Student: The target is the glycan binding protein Y3-like domain-containing protein from Leucoagaricus: MFKAIVLATLASIALARTPPVLTCATTGVGPARSCEQFICDFCSGVSQAQPVSNGESGGACYNLPNAGRNCLFSAFNSGNATGAPDQAACNVALWTVAGGCDLGGIGVMDWAPSAFTFSLKPRTGICSMGS

The starting design is a 94-residue minibinder: MKKLKFKPKEFSEEEKKILIEVFGLTEEDIKKTPLLSSFINKNGNPIIAFRFYDKDKPDSLGLIQILKNPKYPKVLFRIFKTEESLEEALKKIK

Modelled complex:
Amino acid sequence: MFKAIVLATLASIALARTPPVLTCATTGVGPARSCEQFICDFCSGVSQAQPVSNGESGGACYNLPNAGRNCLFSAFNSGNATGAPDQAACNVALWTVAGGCDLGGIGVMDWAPSAFTFSLKPRTGICSMGS
Amino acid sequence: MKKLKFKPKEFSEEEKKILIEVFGLTEEDIKKTPLLSSFINKNGNPIIAFRFYDKDKPDSLGLIQILKNPKYPKVLFRIFKTEESLEEALKKIK
Repeated sequence: MFKAIVLATLASIALARTPPVLTCATTGVGPARSCEQFICDFCSGVSQAQPVSNGESGGACYNLPNAGRNCLFSAFNSGNATGAPDQAACNVALWTVAGGCDLGGIGVMDWAPSAFTFSLKPRTGICSMGS
Repeated sequence: MKKLKFKPKEFSEEEKKILIEVFGLTEEDIKKTPLLSSFINKNGNPIIAFRFYDKDKPDSLGLIQILKNPKYPKVLFRIFKTEESLEEALKKIK
């Protein structure tokens, strides 16, 4: 017989998905929302890339269509285990940073399988100069 | 343990520009930042490995990969704590 325990388990899963903890930049350029277009590509790439060790990071810098600006993304492994950042956690954290931190910032997911910290910084300048 | 496996090199003007634009280094930082390896990998992508001087995390190692013909105009990077981690990463992208 299907029991309330199963329903309570499903509710617990939903409750375990708390919002990211944000630390917003107080200086720099914005708007961070202009970087939203790259979030899915970054999170897909870093979650499928080579594993990241404790205290190390992987990232990417994207040129905005508006000349002279870029978006700098980073995933930092604050945990003890070597691994790749969780793609879903990366997306949720960075979308929340972009919407909640006009000058960019850091987002941390406490429910993610790995202890990664995600950052987004809108910046001046060009990342890529080559063809 | 053993000595460092990488020896510093002079940065090219293009490499300096990448370090300034991607990592926000100053010209003075670049003078202090040894280039450890620079080459074009099997896929035609320029690869730059260097000792990254970060005030908050001194003695870090950086790896930059410039993607030729990427879907988005982007530059990939990794930050490492040890030469062993950097060497393992370099083996996979040669």

How does it sit?

Tutor: All structures and binding effects here are computed, not measured. The binder's fourth strand pairs with a target strand, with V75, F77 and I79 making backbone hydrogen bonds to target C61, G59 and S57. Binder Y72 and K74 meet target D41 and Y62. The first helix reaches target R123, and the third reaches target Q50 and E56.

Student: Binder K92, in the third helix, rests against target Q50. Does K92E improve binding?

Tutor: No, the prediction is roughly neutral. Glutamate also rests against Q50, suggesting charge matters little here. The starting design remains the running best.

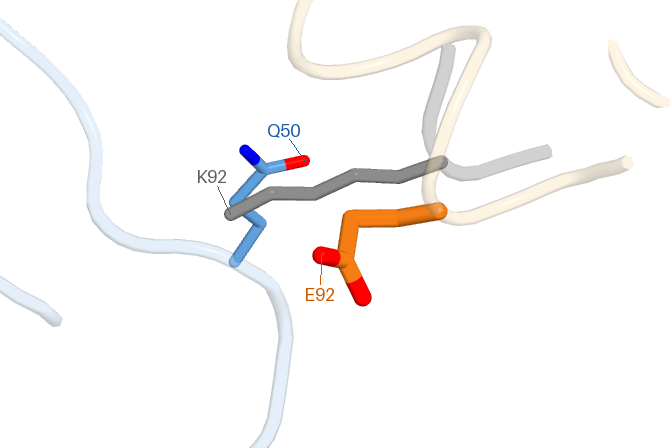
K92E beside target Q50, with the old side chain gray, the new one orange and target residues blue. Dashes in these pictures mark polar contacts in a single prediction; the text goes by what most predictions agree on, which may be fewer bonds.

Student: In the first helix, V22's backbone bonds to target R123. Any binding penalty from V22Y?

Tutor: Yes, a predicted penalty. Tyrosine loses that bond and only grazes target C127, perhaps because its ring is too bulky to fit.

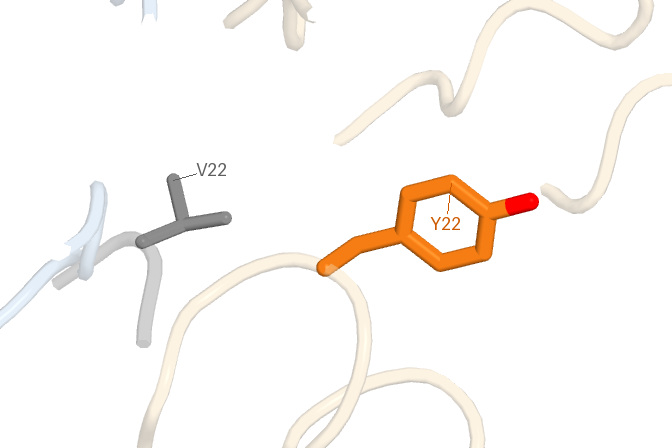
V22Y, with the old binder laid onto the new pose and no target residue close enough to draw.

Student: I79 pairs with target S57. If I79T were made, would binding suffer?

Tutor: No, it is expected to hold steady. Threonine keeps the pairing and adds hydrogen bonds to S57, which may merely replace bonds to water. It isn't kept.

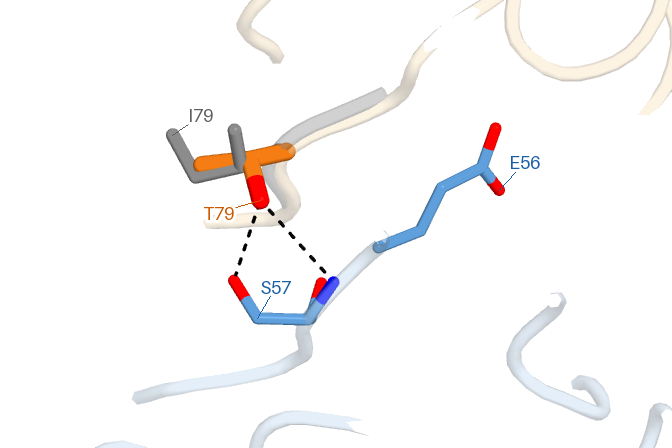
I79T beside target E56 and S57.

Student: S85, in the third helix, hydrogen-bonds to target E56. Would S85R make a stronger or weaker binder?

Tutor: Stronger, by prediction, and it becomes the running best. Arginine forms a salt bridge with E56 and bonds to target S53 and the P51 backbone, while binder R78 also bridges to E56. Longer reach may be what helps.

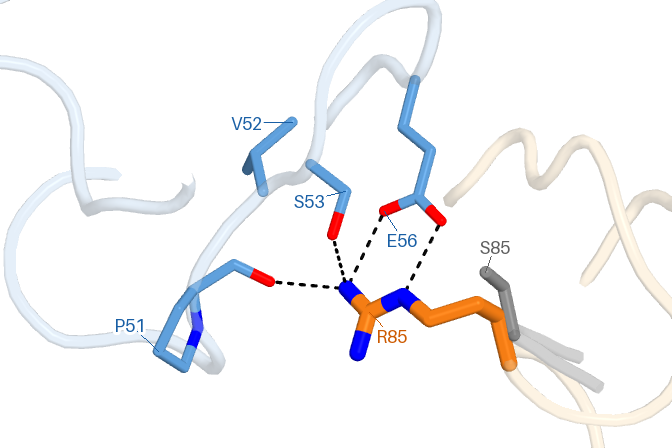
S85R beside target P51, V52, S53 and E56.

Student: Loop residue G24 has no steady contact, and F80, in the fourth strand, lies against target E56. Do G24E and F80L together improve binding?

Tutor: Yes, predicted binding improves, and both are carried forward. E24 forms salt bridges with target K121 and R123, while L80 still meets E56. The charge pairing is a plausible cause, though this design can't separate the mutations.

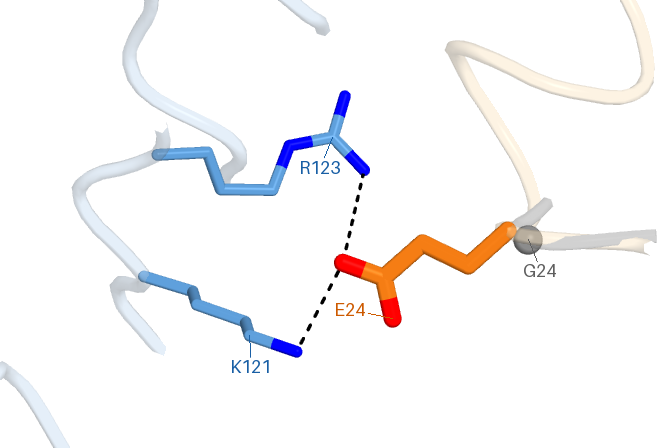
G24E beside target K121 and R123.

Student: With L80 now against target E56, is there any penalty from L80E?

Tutor: Yes, a large predicted one. Glutamate hardly touches E56, probably because the two acids repel. Leucine stays.

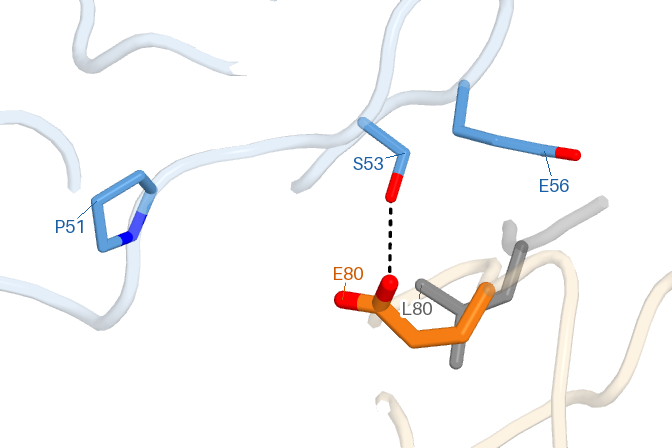
L80E beside target P51, S53 and E56.

Student: I18, in the first helix, touches target S128. Would binding suffer with I18L?

Tutor: No, modelled binding holds steady, and isoleucine stays. Leucine also reaches target C127 and M129, but binder E14 and E21 lose contacts nearby, possibly an even trade.

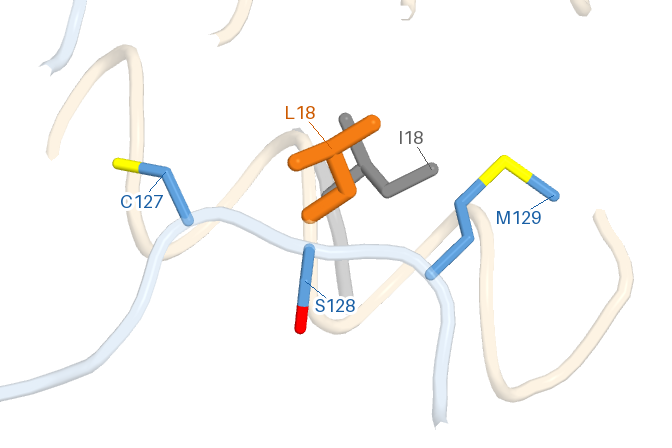
I18L beside target C127, S128 and M129.

Student: R85 bonds to target P51, S53 and E56. Is the binder stronger or weaker with R85E?

Tutor: Neither; the prediction is comparable, and arginine stays. Glutamate loses those bonds and sits near the like-charged E56, so the salt bridge looks dispensable. New bonds from binder R78 and K81 to the target backbone may compensate.

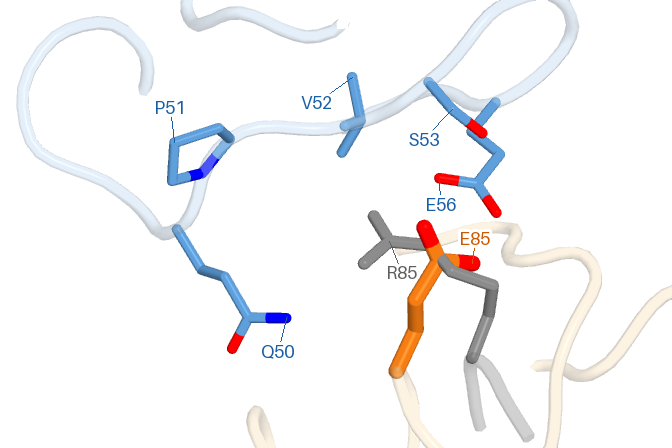
R85E beside target Q50, P51, S53 and E56.

Student: In the running best, loop residue P73 only brushes target C61, Y62 and M129. Does P73F improve binding?

Tutor: No, predicted binding is far worse, although phenylalanine makes a backbone bond with target N63. The local contacts don't explain it; proline's rigidity may shape the turn into the fourth strand.

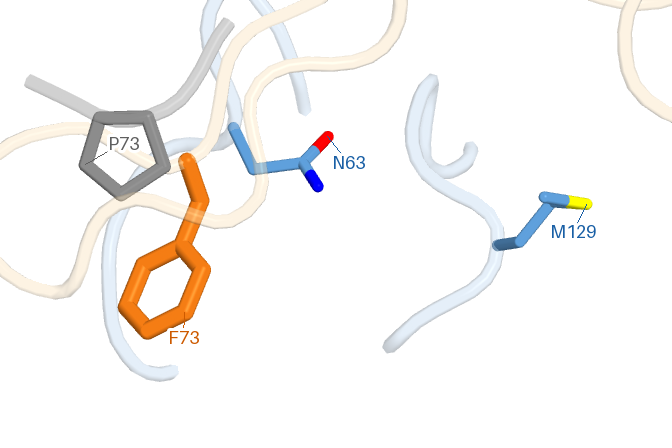
P73F beside target N63 and M129.

Student: In the first helix, E14 bonds to target S128 and G130, and E21 to target R123 and S128. Any penalty from E14Q with E21Y?

Tutor: Yes, a computed penalty. Q14 only skims the target's tail. Y21 keeps the backbone bond to R123 and lies against target I126 and M129, but loses S128. The lost hydrogen bonds may outweigh the new packing, though neither mutation is isolated.

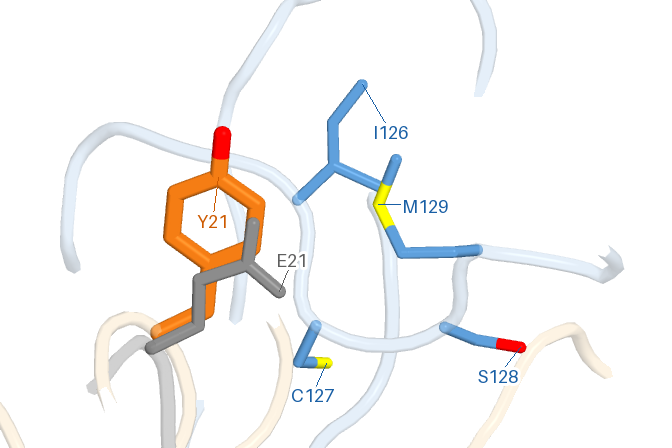
E21Y beside target I126, C127, S128 and M129.

Student: E24 bridges to target K121 and R123, while V75 pairs with target C61 and touches M129. Would binding suffer with E24V and V75P?

Tutor: Yes, predicted binding suffers greatly. No reliable pose emerges, so new contacts can't be assigned. Lost charge pairing and a disturbed strand could both contribute.

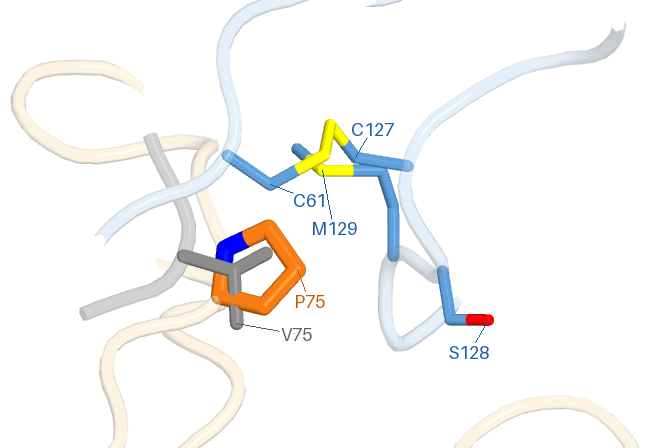
V75P, from the double mutant, beside target C61, C127, S128 and M129.

Student: And V75P alone, replacing that valine beside target C61 and M129: stronger or weaker?

Tutor: Far weaker in the prediction, even with E24 intact. A backbone bond to C61 survives, and proline touches target C61 and C127. But proline lacks an amide hydrogen and restricts the backbone, which probably strains the strand pairing.

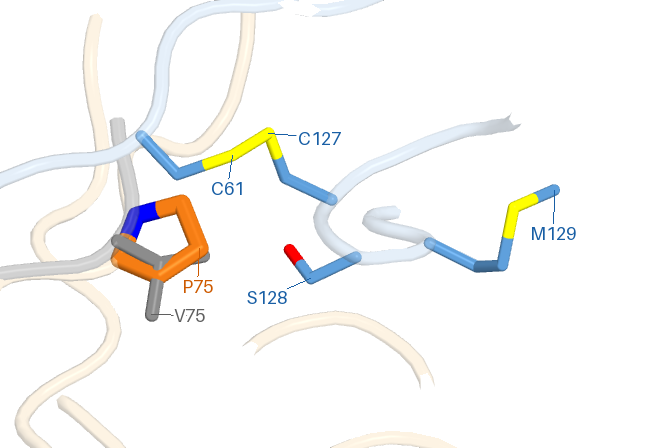
V75P alone beside target C61, C127, S128 and M129.

Student: I79 pairs with target S57, and R85 holds target P51, S53 and E56. Does I79E with R85S improve binding?

Tutor: No, computed binding is far worse. E79 keeps the pairing, while S85 bonds only to E56. This undoes an earlier gain, and glutamate may also suit the strand poorly, but their shares are unknown.

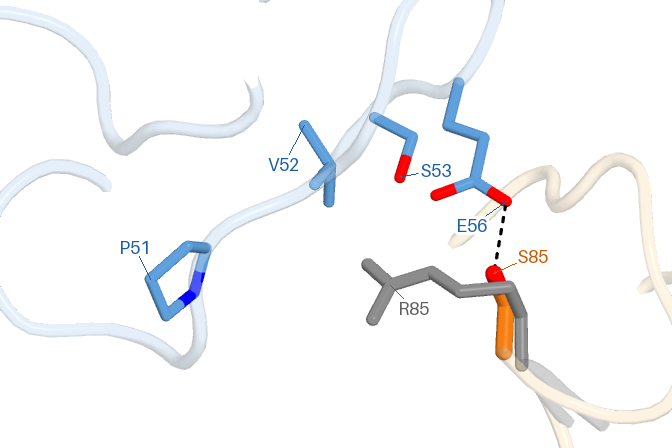
R85S beside target P51, V52, S53 and E56.

Student: E21 bonds to target R123 and S128, and R78, in the fourth strand, to target Q50, P51 and E56. Any penalty from E21Y with R78Q?

Tutor: Yes, a penalty is predicted. Y21 again trades S128 for target I126, and Q78 scarcely reaches target Q50 and S57. Either loss could be responsible.

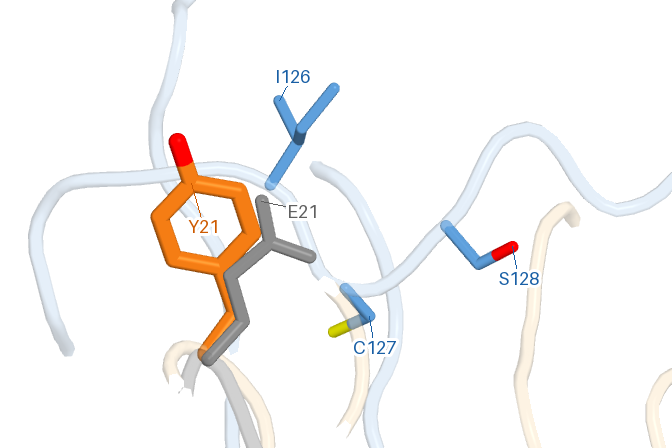
E21Y beside target I126, C127 and S128.

Student: E24 pairs its charge with target K121 and R123. If E24Y were made, would binding suffer?

Tutor: Yes, it is expected to. Tyrosine leans on R123, but both salt bridges vanish, which suggests this basic patch prefers an acid.

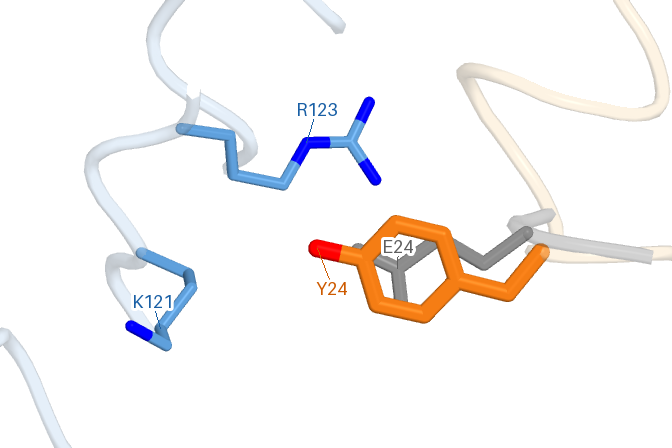
E24Y beside target K121 and R123.

Student: I79 meets target S57 through its backbone. Stronger or weaker with I79R?

Tutor: Weaker, as modelled. The pairing persists, but binder E14 and E21 lose contacts with the target's tail. Isoleucine and threonine both branch near the backbone, a shape that favors strands, which may be why arginine does worse than either.

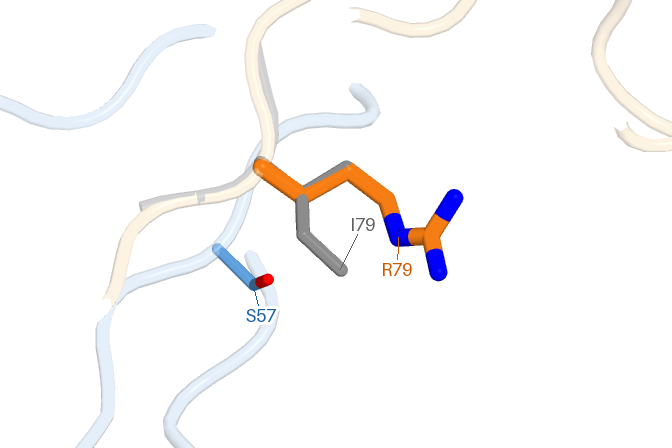
I79R beside target S57.

Student: P46, in the second strand, has no steady target contact. Does P46L improve binding?

Tutor: Yes, predicted binding improves, making this the running best. Leucine has no steady contact either, but binder E14, E21 and E24 gain contacts with target S131, S128 and R123, respectively. The effect seems indirect, perhaps through a more regular sheet.

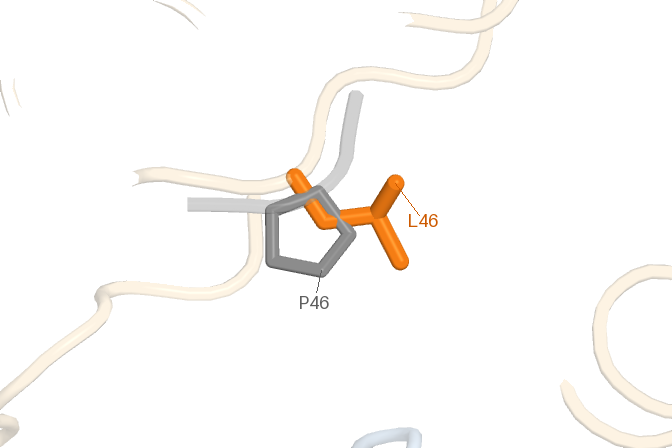
P46L, with no target residue close enough to draw.

Student: R85 still bonds to target P51, S53 and E56. Any penalty from R85H?

Tutor: None predicted, and no bonus either, so arginine stays. Histidine touches and hydrogen-bonds to E56 alone. Several side chains larger than serine seem to serve here, whatever their charge.

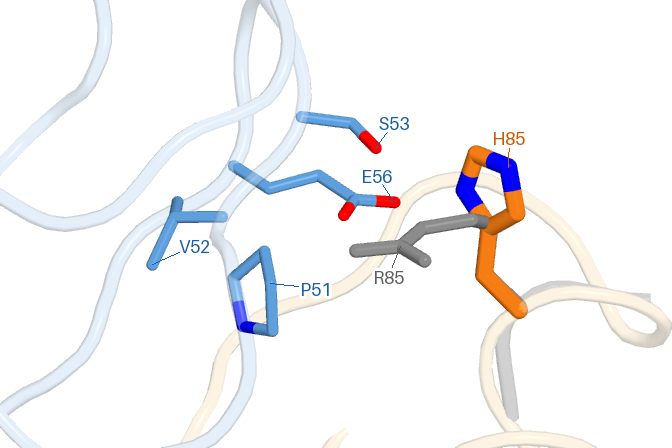
R85H beside target P51, V52, S53 and E56.

Student: Loop residue K81 bonds to target N54 and E56 and touches G55. Would binding suffer with K81S?

Tutor: No, computed binding holds steady, and lysine stays. Serine keeps the backbone bond to E56 and adds a side-chain bond, possibly offsetting the loss of N54 and G55.

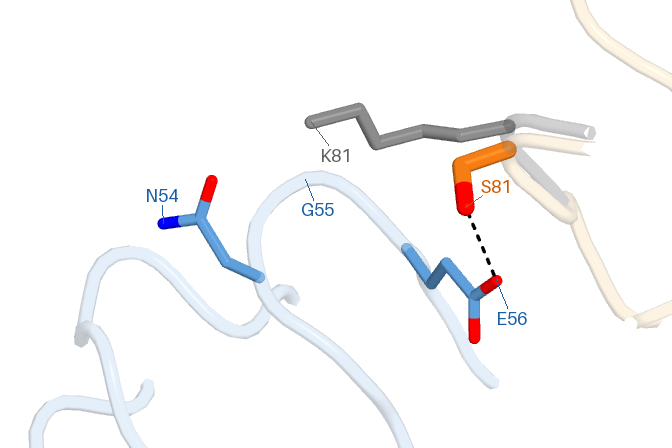
K81S beside target N54, G55 and E56.

Student: Which design is best overall?

Tutor: The one carrying G24E, P46L, F80L and S85R, predicted to bind far better than the start, with a confidently modelled interface: MKKLKFKPKEFSEEEKKILIEVFELTEEDIKKTPLLSSFINKNGNLIIAFRFYDKDKPDSLGLIQILKNPKYPKVLFRILKTEERLEEALKKIK

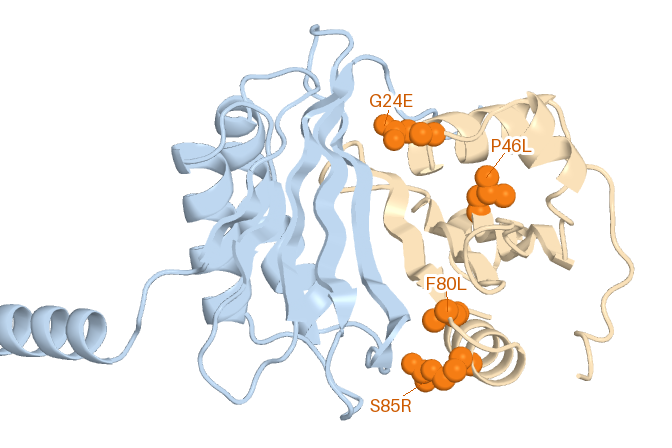
The final complex, with the target pale blue, the binder pale orange and the mutated side chains as orange spheres.

Student: So what does this target want from a binder?

Tutor: The predictions favor a regular strand pairing with target S57, G59 and C61, with valine at binder position 75 and isoleucine or threonine at 79. Binder Y72, K74 and F77 add packing and a salt bridge, though no mutation tests them.

On one flank, they favor an acid at binder position 24 facing target K121 and R123, and probably glutamates at 14 and 21 along the target's tail. On the other, near target E56, they favor a hydrophobic residue at binder position 80, something larger than serine at 85, and probably arginine at 78. Away from the interface, leucine beats proline at 46.

In the binder, they argue against proline at 75, an acid at 80, arginine at 79, and bulky rings at 22, 24 or 73.